Designing a nanobody against a DUF1287 domain protein

The surface this nanobody covers is a patch of strands and loops on a DUF1287 domain-containing protein from Bacteroidota, where hydrophobic and polar side chains lie beside exposed backbone.

Target sequence: MPNLRRFFERHNSSIAVTSLESDYLPGDIVSWVLSNGLTHIGIVSSNKIKGGANRYYIVHNIGAGQVYEDCLFQFKITGHYRYEP

Starting nanobody: QVQLVESGGGLVQPGGSLRLSCAASGSGSIYNPVGWYRQAPGKQRELVAHITYGGRTNYADSVKGRFTISRDNAKNTVYLQMNSLKPEDTAVYYCNEAAPYGSTITGGYGGASNSWGQGTQVTVSS

Predicted structure:
């Protein structure tokens, strides 16, 4: 079974997972692992966090639907992917 | 589910310091945000401090400047450094994996899980 890395590498480059806000740009795909062991996935949106932050809201699906949330660093990031033509 | 175990409480004089620890039991890992909470006799449990996996923190106004929450992700442990302790800080302290304010990944409005440990008693008395 292909893992998330292989799936995203078909159309995207896997890039380093960092703690630096500016490394996560609109259109990037991010994956997290939660304490219950489940993987969660979201997309860096073009909606920048107001104030002095240099990061963007995440667009992701939750049980009730699609939302925008400032959750990039809330959980452990396990993958970071960017489209590569 | 990850079980969390609190430790480090004790009796201390006013102005003293204590460091509380919150560790995952067994082989579990703490990948979610964690909050420290406290409950004094006859009062509701209240959030004291909160930290995300990435290290962003929030504090109750009553403890800002005196308490510091931190985490060591390699050790699966969250700490609460408590300085300049006051009698009003006397309580049982609990840690819990909590949805942070505004987080919707866990489906909550920033509430803690319903699974609480035994806690660790902090008593500040002369």
């Amino acid at each position: 079974m292909p893992n998330l890395r292989r799936f995203f590498e078909r159309h995207n480059s896997s890039i380093a997972v960092t703690s630096l806000e500016s490394d996560y740009l609109p259109g990037d795909i991010v994956s997290w692992v939660l304490s219950n062991g489940l993987t969660h996935i979201g997309i860096v949106s073009s909606n920048k966090i107001k104030g002095g932050a240099n990061r963007y809201y995440i667009v992701h699906n939750i049980g009730a639907g699609q939302v925008y949330e400032d959750c990039l660093f809330q959980f452990k990031i396990t993958g970071h992917y960017r489209y590569e033509p | 589910q990850v079980q969390l175990v609190e430790s480090g409480g004790g009796l201390v004089q006013p102005g003293g310091s204590l460091r509380l620890s919150c560790a995952a039991s067994g082989s579990g890992s703490i990948y979610n945000p964690v909050g420290w909470y406290r409950q004094a006799p006859g009062k509701q449990r209240e959030l004291v401090a909160h930290i995300t996996y990435g290290g962003r923190t929030n504090y109750a106004d009553s403890v800002k400047g005196r308490f510091t929450i931190s985490r060591d992700n390699a050790k699966n442990t969250v700490y609460l450094q408590m300085n300049s302790l006051k009698p009003e800080d006397t309580a049982v302290y609990y840690c819990n994996e909590a949805a942070p304010y505004g987080s919707t990944i866990t489906g909550g409005y920033g509430g803690a899980s319903n699974s609480w440990g035994q806690g660790t008693q902090v008593t500040v008395s002369s």

All structures and outcomes here are computed, and none has been checked by experiment. Numbering runs sequentially along each chain, and residues belong to the binder unless marked as the target's. Each design is made from, and compared with, the working design, the best so far; only improvements are carried forward.

1. CDR1's Y31 lies against target V33, L34, S35 and K76, while CDR3's P100 and S103 make no steady contact. What do Y31->S, P100->I and S103->Y do? Prediction: The modelled interface deteriorates. S31 gains a backbone hydrogen bond with target K76 but no longer nestles against target S35 or K76; I100 and Y103 only graze the surface. Losing the aromatic ring may be the cost.

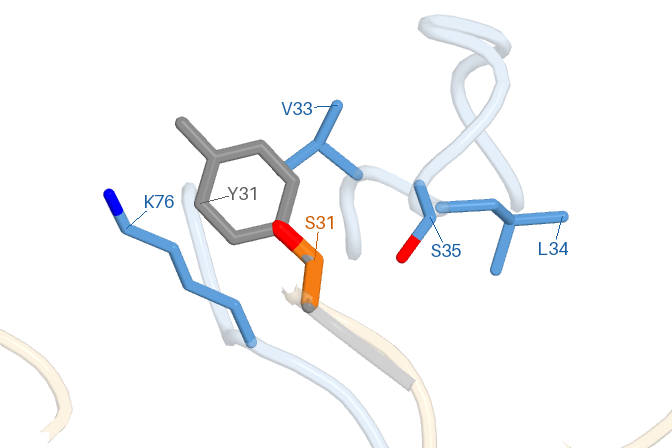
Y31->S, with the old side chain gray, the new one orange, and target V33, L34, S35 and K76 blue. The close-ups each come from a single predicted structure, whose polar contacts are dashed; the description keeps to bonds found in a majority of the models.

2. A112 in CDR3 has no regular partner on the target. How does A112->L fare? Prediction: It scores about level with the working design. Leucine finds no partner either, so its extra hydrophobic surface apparently goes unused.

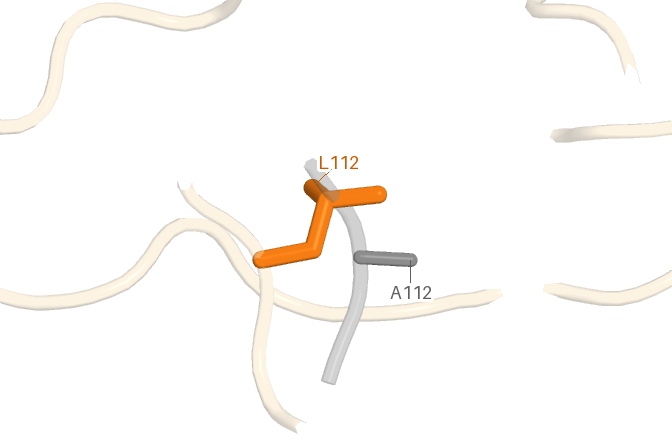
A112->L, with no target residue close enough to draw.

3. CDR3's T104 also lacks a lasting contact. What comes of adding a positive charge with T104->K? Prediction: Essentially no change. The lysine merely brushes target I62.

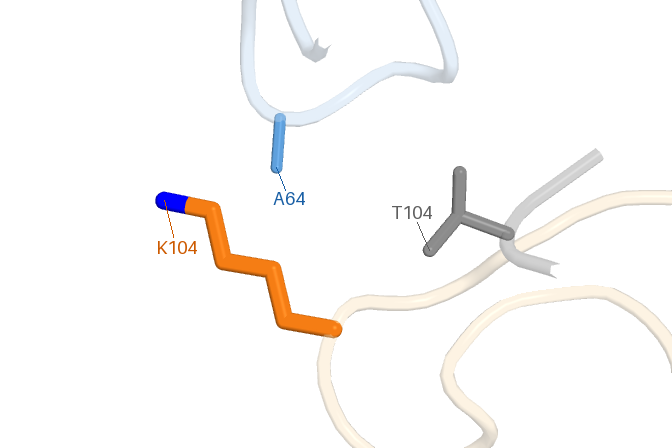
T104->K near target A64, with the old binder laid onto the new pose.

4. What if Y31->T replaces the ring lying along target V33, L34, S35 and K76, while I105->F alters an unengaged CDR3 residue? Prediction: The calculation disfavors the pair. The binder cannot be placed reliably. Shrinking Y31 is again a suspect, though the swap is not isolated.

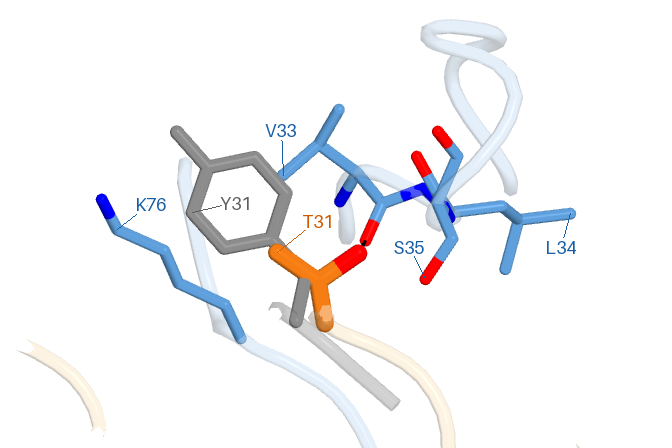
Y31->T beside target V33, L34, S35 and K76.

5. How does T104->R fare, at that same uncommitted threonine? Prediction: The modelled interface is about as good as before. R104 rests against target E69, forming a salt bridge and a backbone hydrogen bond. These contacts do not explain the flat result.

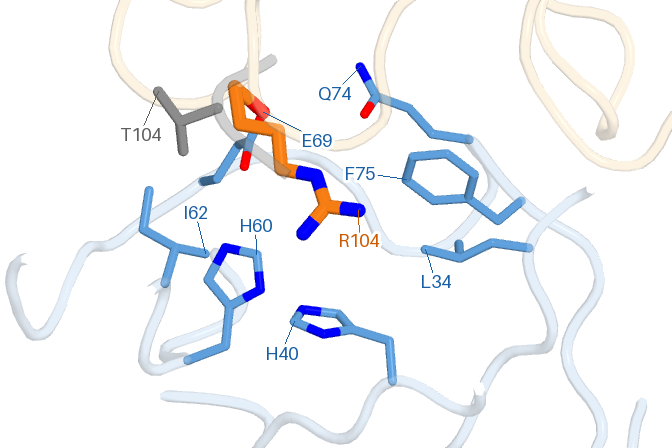
T104->R with target residues including H60, I62 and E69.

6. The backbones of S29, Y53 and G54 hydrogen-bond to target S35, Q74 and F73 respectively, and Y53 covers target F75 and K76. What follows from S29->F, Y53->D and G54->L? Prediction: The design scores far below the working design. No dependable binding geometry emerges. Removing a ring and crowding a glycine site could disrupt CDR2's backbone pairing, but the swaps cannot be separated.

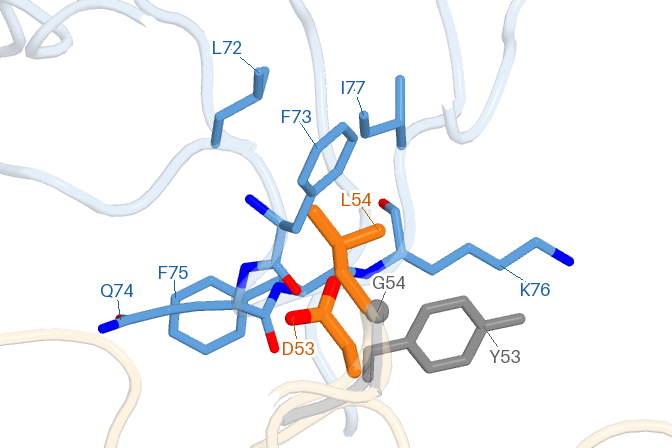
Y53->D and G54->L laid onto the earlier pose, along target L72 to I77.

7. Y31 sits against target V33 to S35 and K76, and CDR3's E97 hydrogen-bonds to target S35. What about Y31->H with E97->R? Prediction: They are expected to reduce affinity sharply. The binder's placement becomes uncertain. The smaller, more polar ring, the charge reversal, or both may unsettle the contacts around target S35.

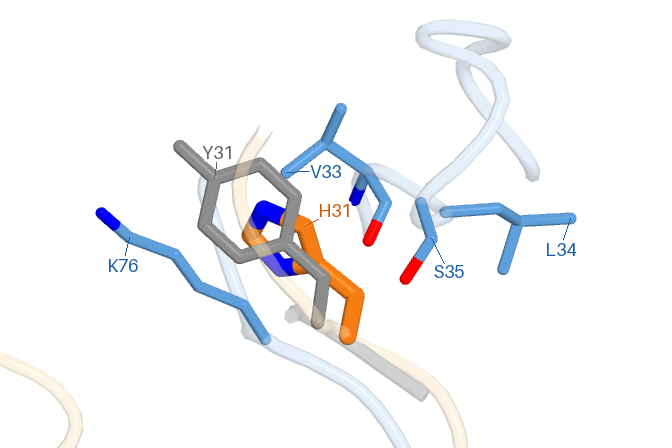
Y31->H laid onto the earlier pose, by target V33, L34, S35 and K76.

8. CDR2's T52 touches target Q74, whereas P100 and S103 have no stable partners. What happens with T52->I, P100->I and S103->G? Prediction: The modelled interface improves, making this the working design. I52 reaches target F73 as well as Q74, I100 meets target F75, and G103 stays free. Pairing aliphatic side chains with phenylalanines plausibly helps, although no single swap can claim the gain.

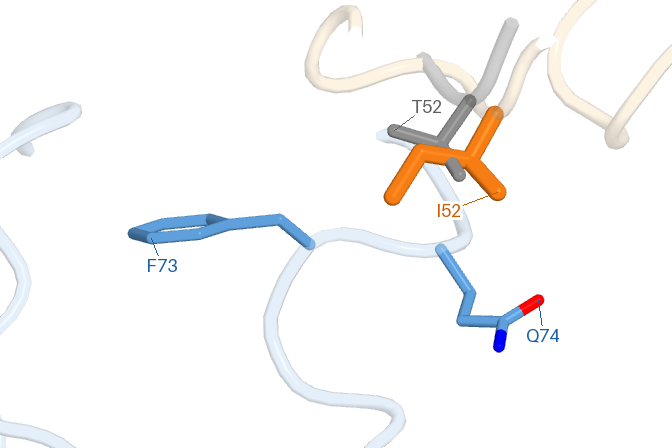
T52->I beside target F73 and Q74.

9. CDR1's P33 rests on target F75; CDR3's G108 and G110 hold no steady contact. How do P33->I, G108->F and G110->S fare? Prediction: They are strongly disfavored by the calculation. With no trustworthy pose, contacts offer no explanation, though replacing proline and glycines could reshape both loops.

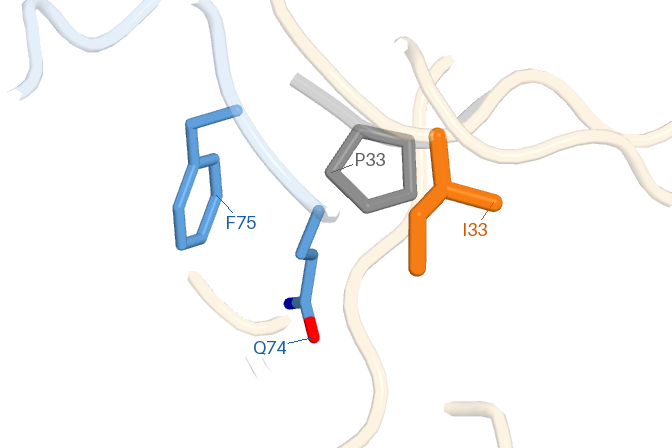
P33->I beside target Q74 and F75.

10. I30 skims target S35, and CDR3's A99 is unengaged. What do I30->L and A99->V bring? Prediction: This design scores above the working design and replaces it. L30 remains peripheral, but V99 settles on target F75. Y101 newly contacts target A64 and V67 and hydrogen-bonds to target G65's backbone, suggesting that the pair helps seat CDR3.

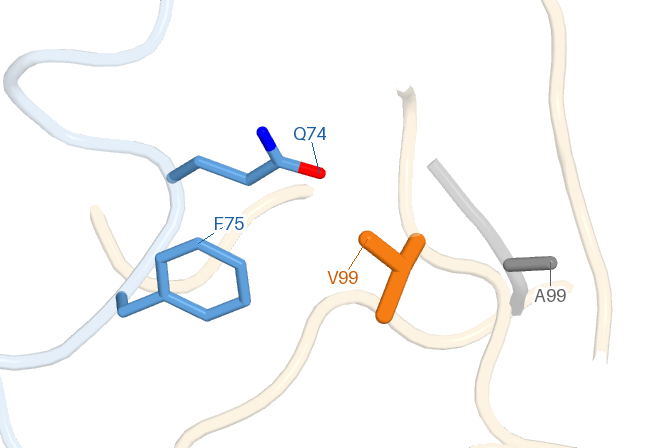
A99->V beside target Q74 and F75.

11. G103's backbone now hydrogen-bonds to target E69. What does G103->D do? Prediction: The modelled interface deteriorates badly. That bond disappears, along with I100's backbone bond to target Q74 and Y101's contacts with target H60 and I62. The target's glutamate may repel aspartate, or the turn may need glycine's flexibility.

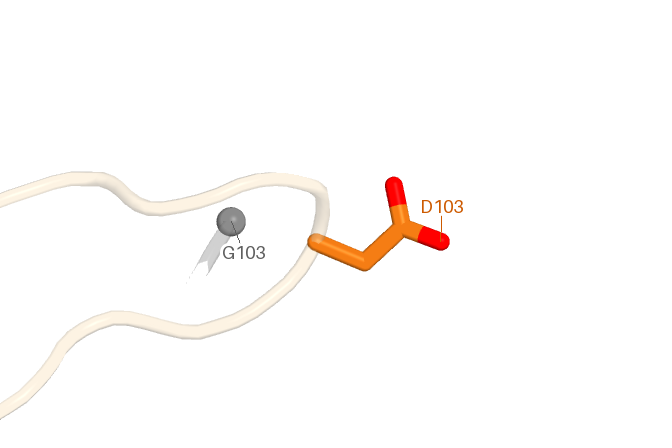
G103->D, with the old binder laid onto the new pose and no target residue in range.

12. A112 still has no steady contact. How does A112->L fare in the present working design? Prediction: It is expected to enhance affinity, and is kept. L112 leans on target S35, which framework V2 releases. G110 pairs its backbone with target S35 and N36, and Y109 meets target H40. This swap was neutral in design 2, so the intervening changes probably positioned CDR3 to use it.

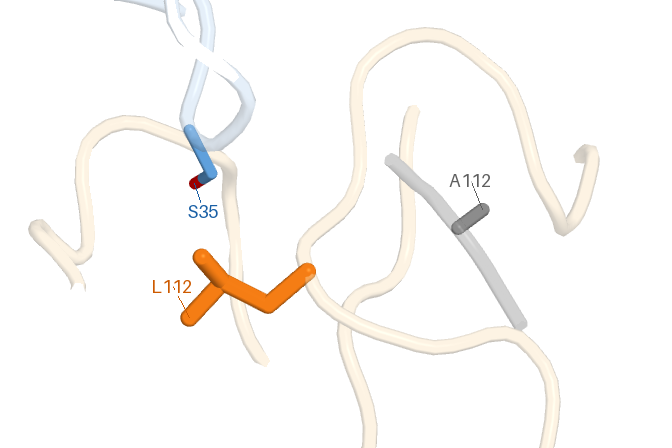
A112->L by target S35, with the old binder laid onto the new pose.

13. S29 and G102 bond through their backbones to target S35 and E69, respectively. What results from S29->R and G102->D? Prediction: The pair scores below the working design. R29 keeps its bond, but D102 scarcely reaches target E69, and Y101 leaves target A64, G65 and V67. As in design 11, aspartate may distort this turn, though arginine could contribute.

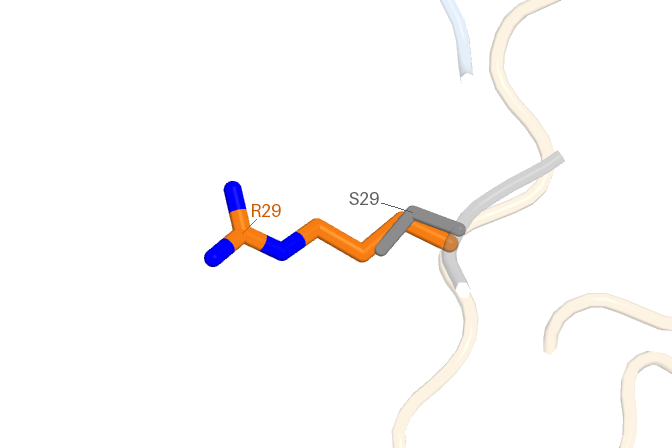
S29->R, with no target residue close enough to draw.

14. What does S29->P alone do, where the backbone bonds to target S35? Prediction: A large drop in affinity is expected. The bond vanishes, and Y101 loses target A64, G65 and V67. Proline's missing amide hydrogen and rigid ring are likely causes.

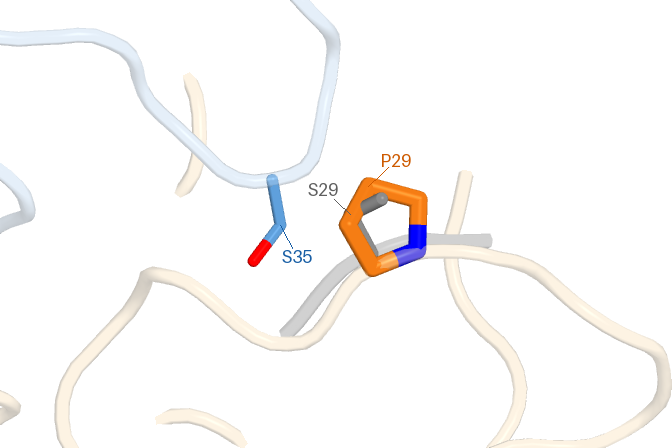
S29->P beside target S35.

15. T106 lightly touches target I62. What if T106->V accompanies S29->P, at the backbone link to target S35? Prediction: The calculation heavily disfavors the combination. V106 makes no lasting contact and P29 again lacks the bond, consistent with proline being the main problem.

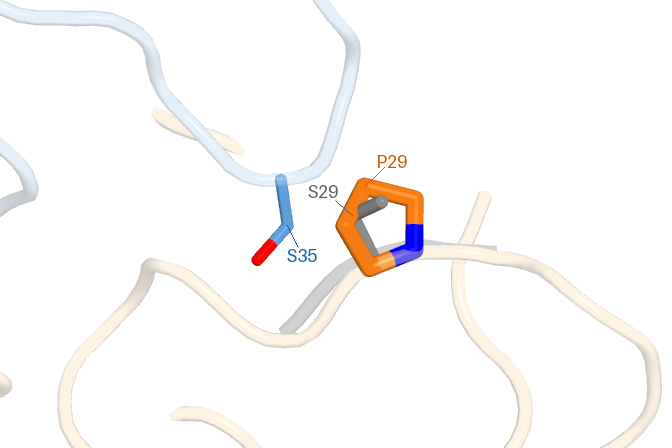
S29->P next to target S35.

16. Y53 and G54 pair with the backbone of target Q74 and F73, while Y101 lies among target H60, N61, I62, A64 and V67. What about Y53->H, G54->T and Y101->K? Prediction: The design falls far below the working design. No convincing pose remains, perhaps because two aromatic anchors and a glycine change together.

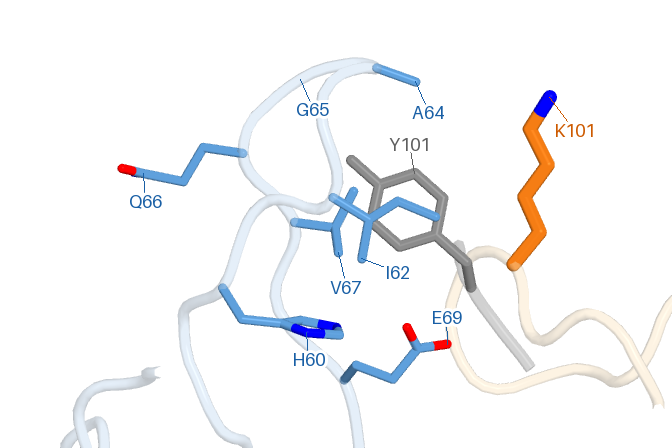
Y101->K laid onto the earlier pose, among target residues including H60, I62, V67 and E69.

17. N32 bonds to target S35 and touches target F75, Y101 occupies the site around target I62, and G110 pairs with target S35 and N36. How do N32->Y, Y101->D and G110->S fare? Prediction: The modelled interface deteriorates greatly. Y32 keeps contact without hydrogen bonds, D101 disengages, and S110 only grazes target S35, to which S29 and Y31 also lose their bonds. New contacts by Y31, T104 and I105 apparently cannot compensate.

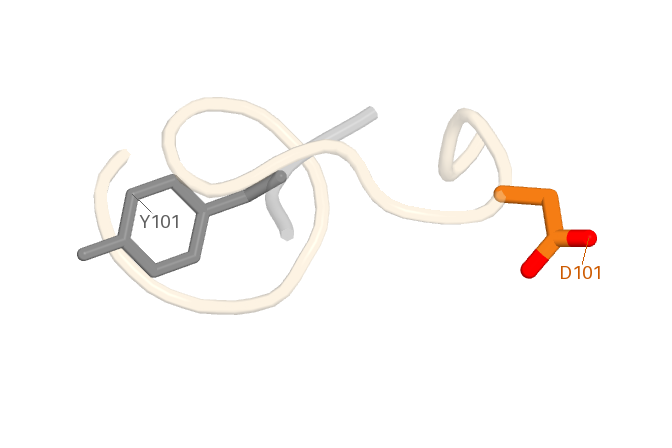
Y101->D, with the old binder laid onto the new pose and no target residue in range.

18. I52 contacts target F73 and Q74, V99 touches target F75, and I100's backbone bonds to target Q74. What follows from I52->T, V99->P and I100->Y? Prediction: They are expected to reduce affinity substantially. T52 trades its packing against target F73 for a hydrogen bond, P99 nearly leaves target F75, and Y100 turns to target L34. Y101 loses target A64, G65 and V67, suggesting that CDR3 has shifted.

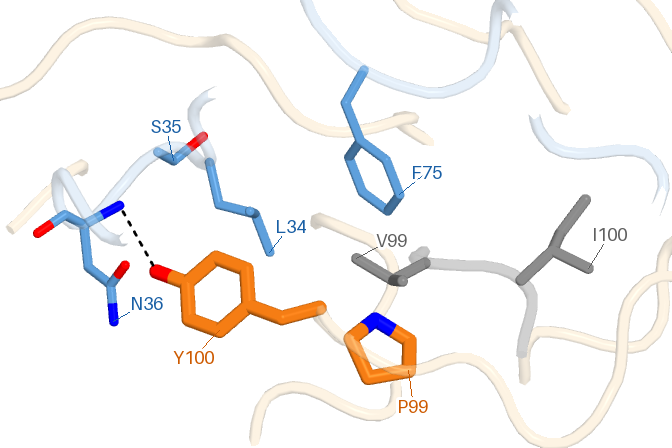
I100->Y and V99->P near target L34, S35, N36 and F75, with the old binder laid onto the new pose.

Design 12 is the best overall, carrying I30->L, T52->I, A99->V, P100->I, S103->G and A112->L. It scores far above the start, and its interface is predicted with confidence.

Final sequence: QVQLVESGGGLVQPGGSLRLSCAASGSGSLYNPVGWYRQAPGKQRELVAHIIYGGRTNYADSVKGRFTISRDNAKNTVYLQMNSLKPEDTAVYYCNEAVIYGGTITGGYGGLSNSWGQGTQVTVSS

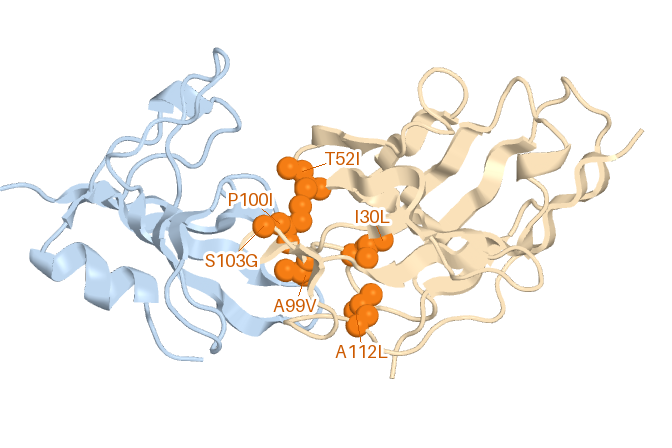
The final complex, with the target pale blue, the binder pale orange, and side chains changed from the start as orange spheres.

The predictions favor a binder that surrounds target S35 with hydrogen bonds, from N32, E97 and the backbones of S29, Y31 and G110, with leucine at 112 once CDR3 is seated. Along target F73 to F75, they favor hydrophobic P33, I52 and V99, plus backbone bonds from Y53, G54 and I100. Tyrosines at 31, 53, 101 and 109 supply broad contact, and glycines at 102 and 103 present their backbones to target E69.

The clearest things to avoid are proline at 29 and aspartate at 103. Replacing Y31, Y53 or Y101, or placing aspartate at 102, is also disfavored, though tested only alongside other swaps.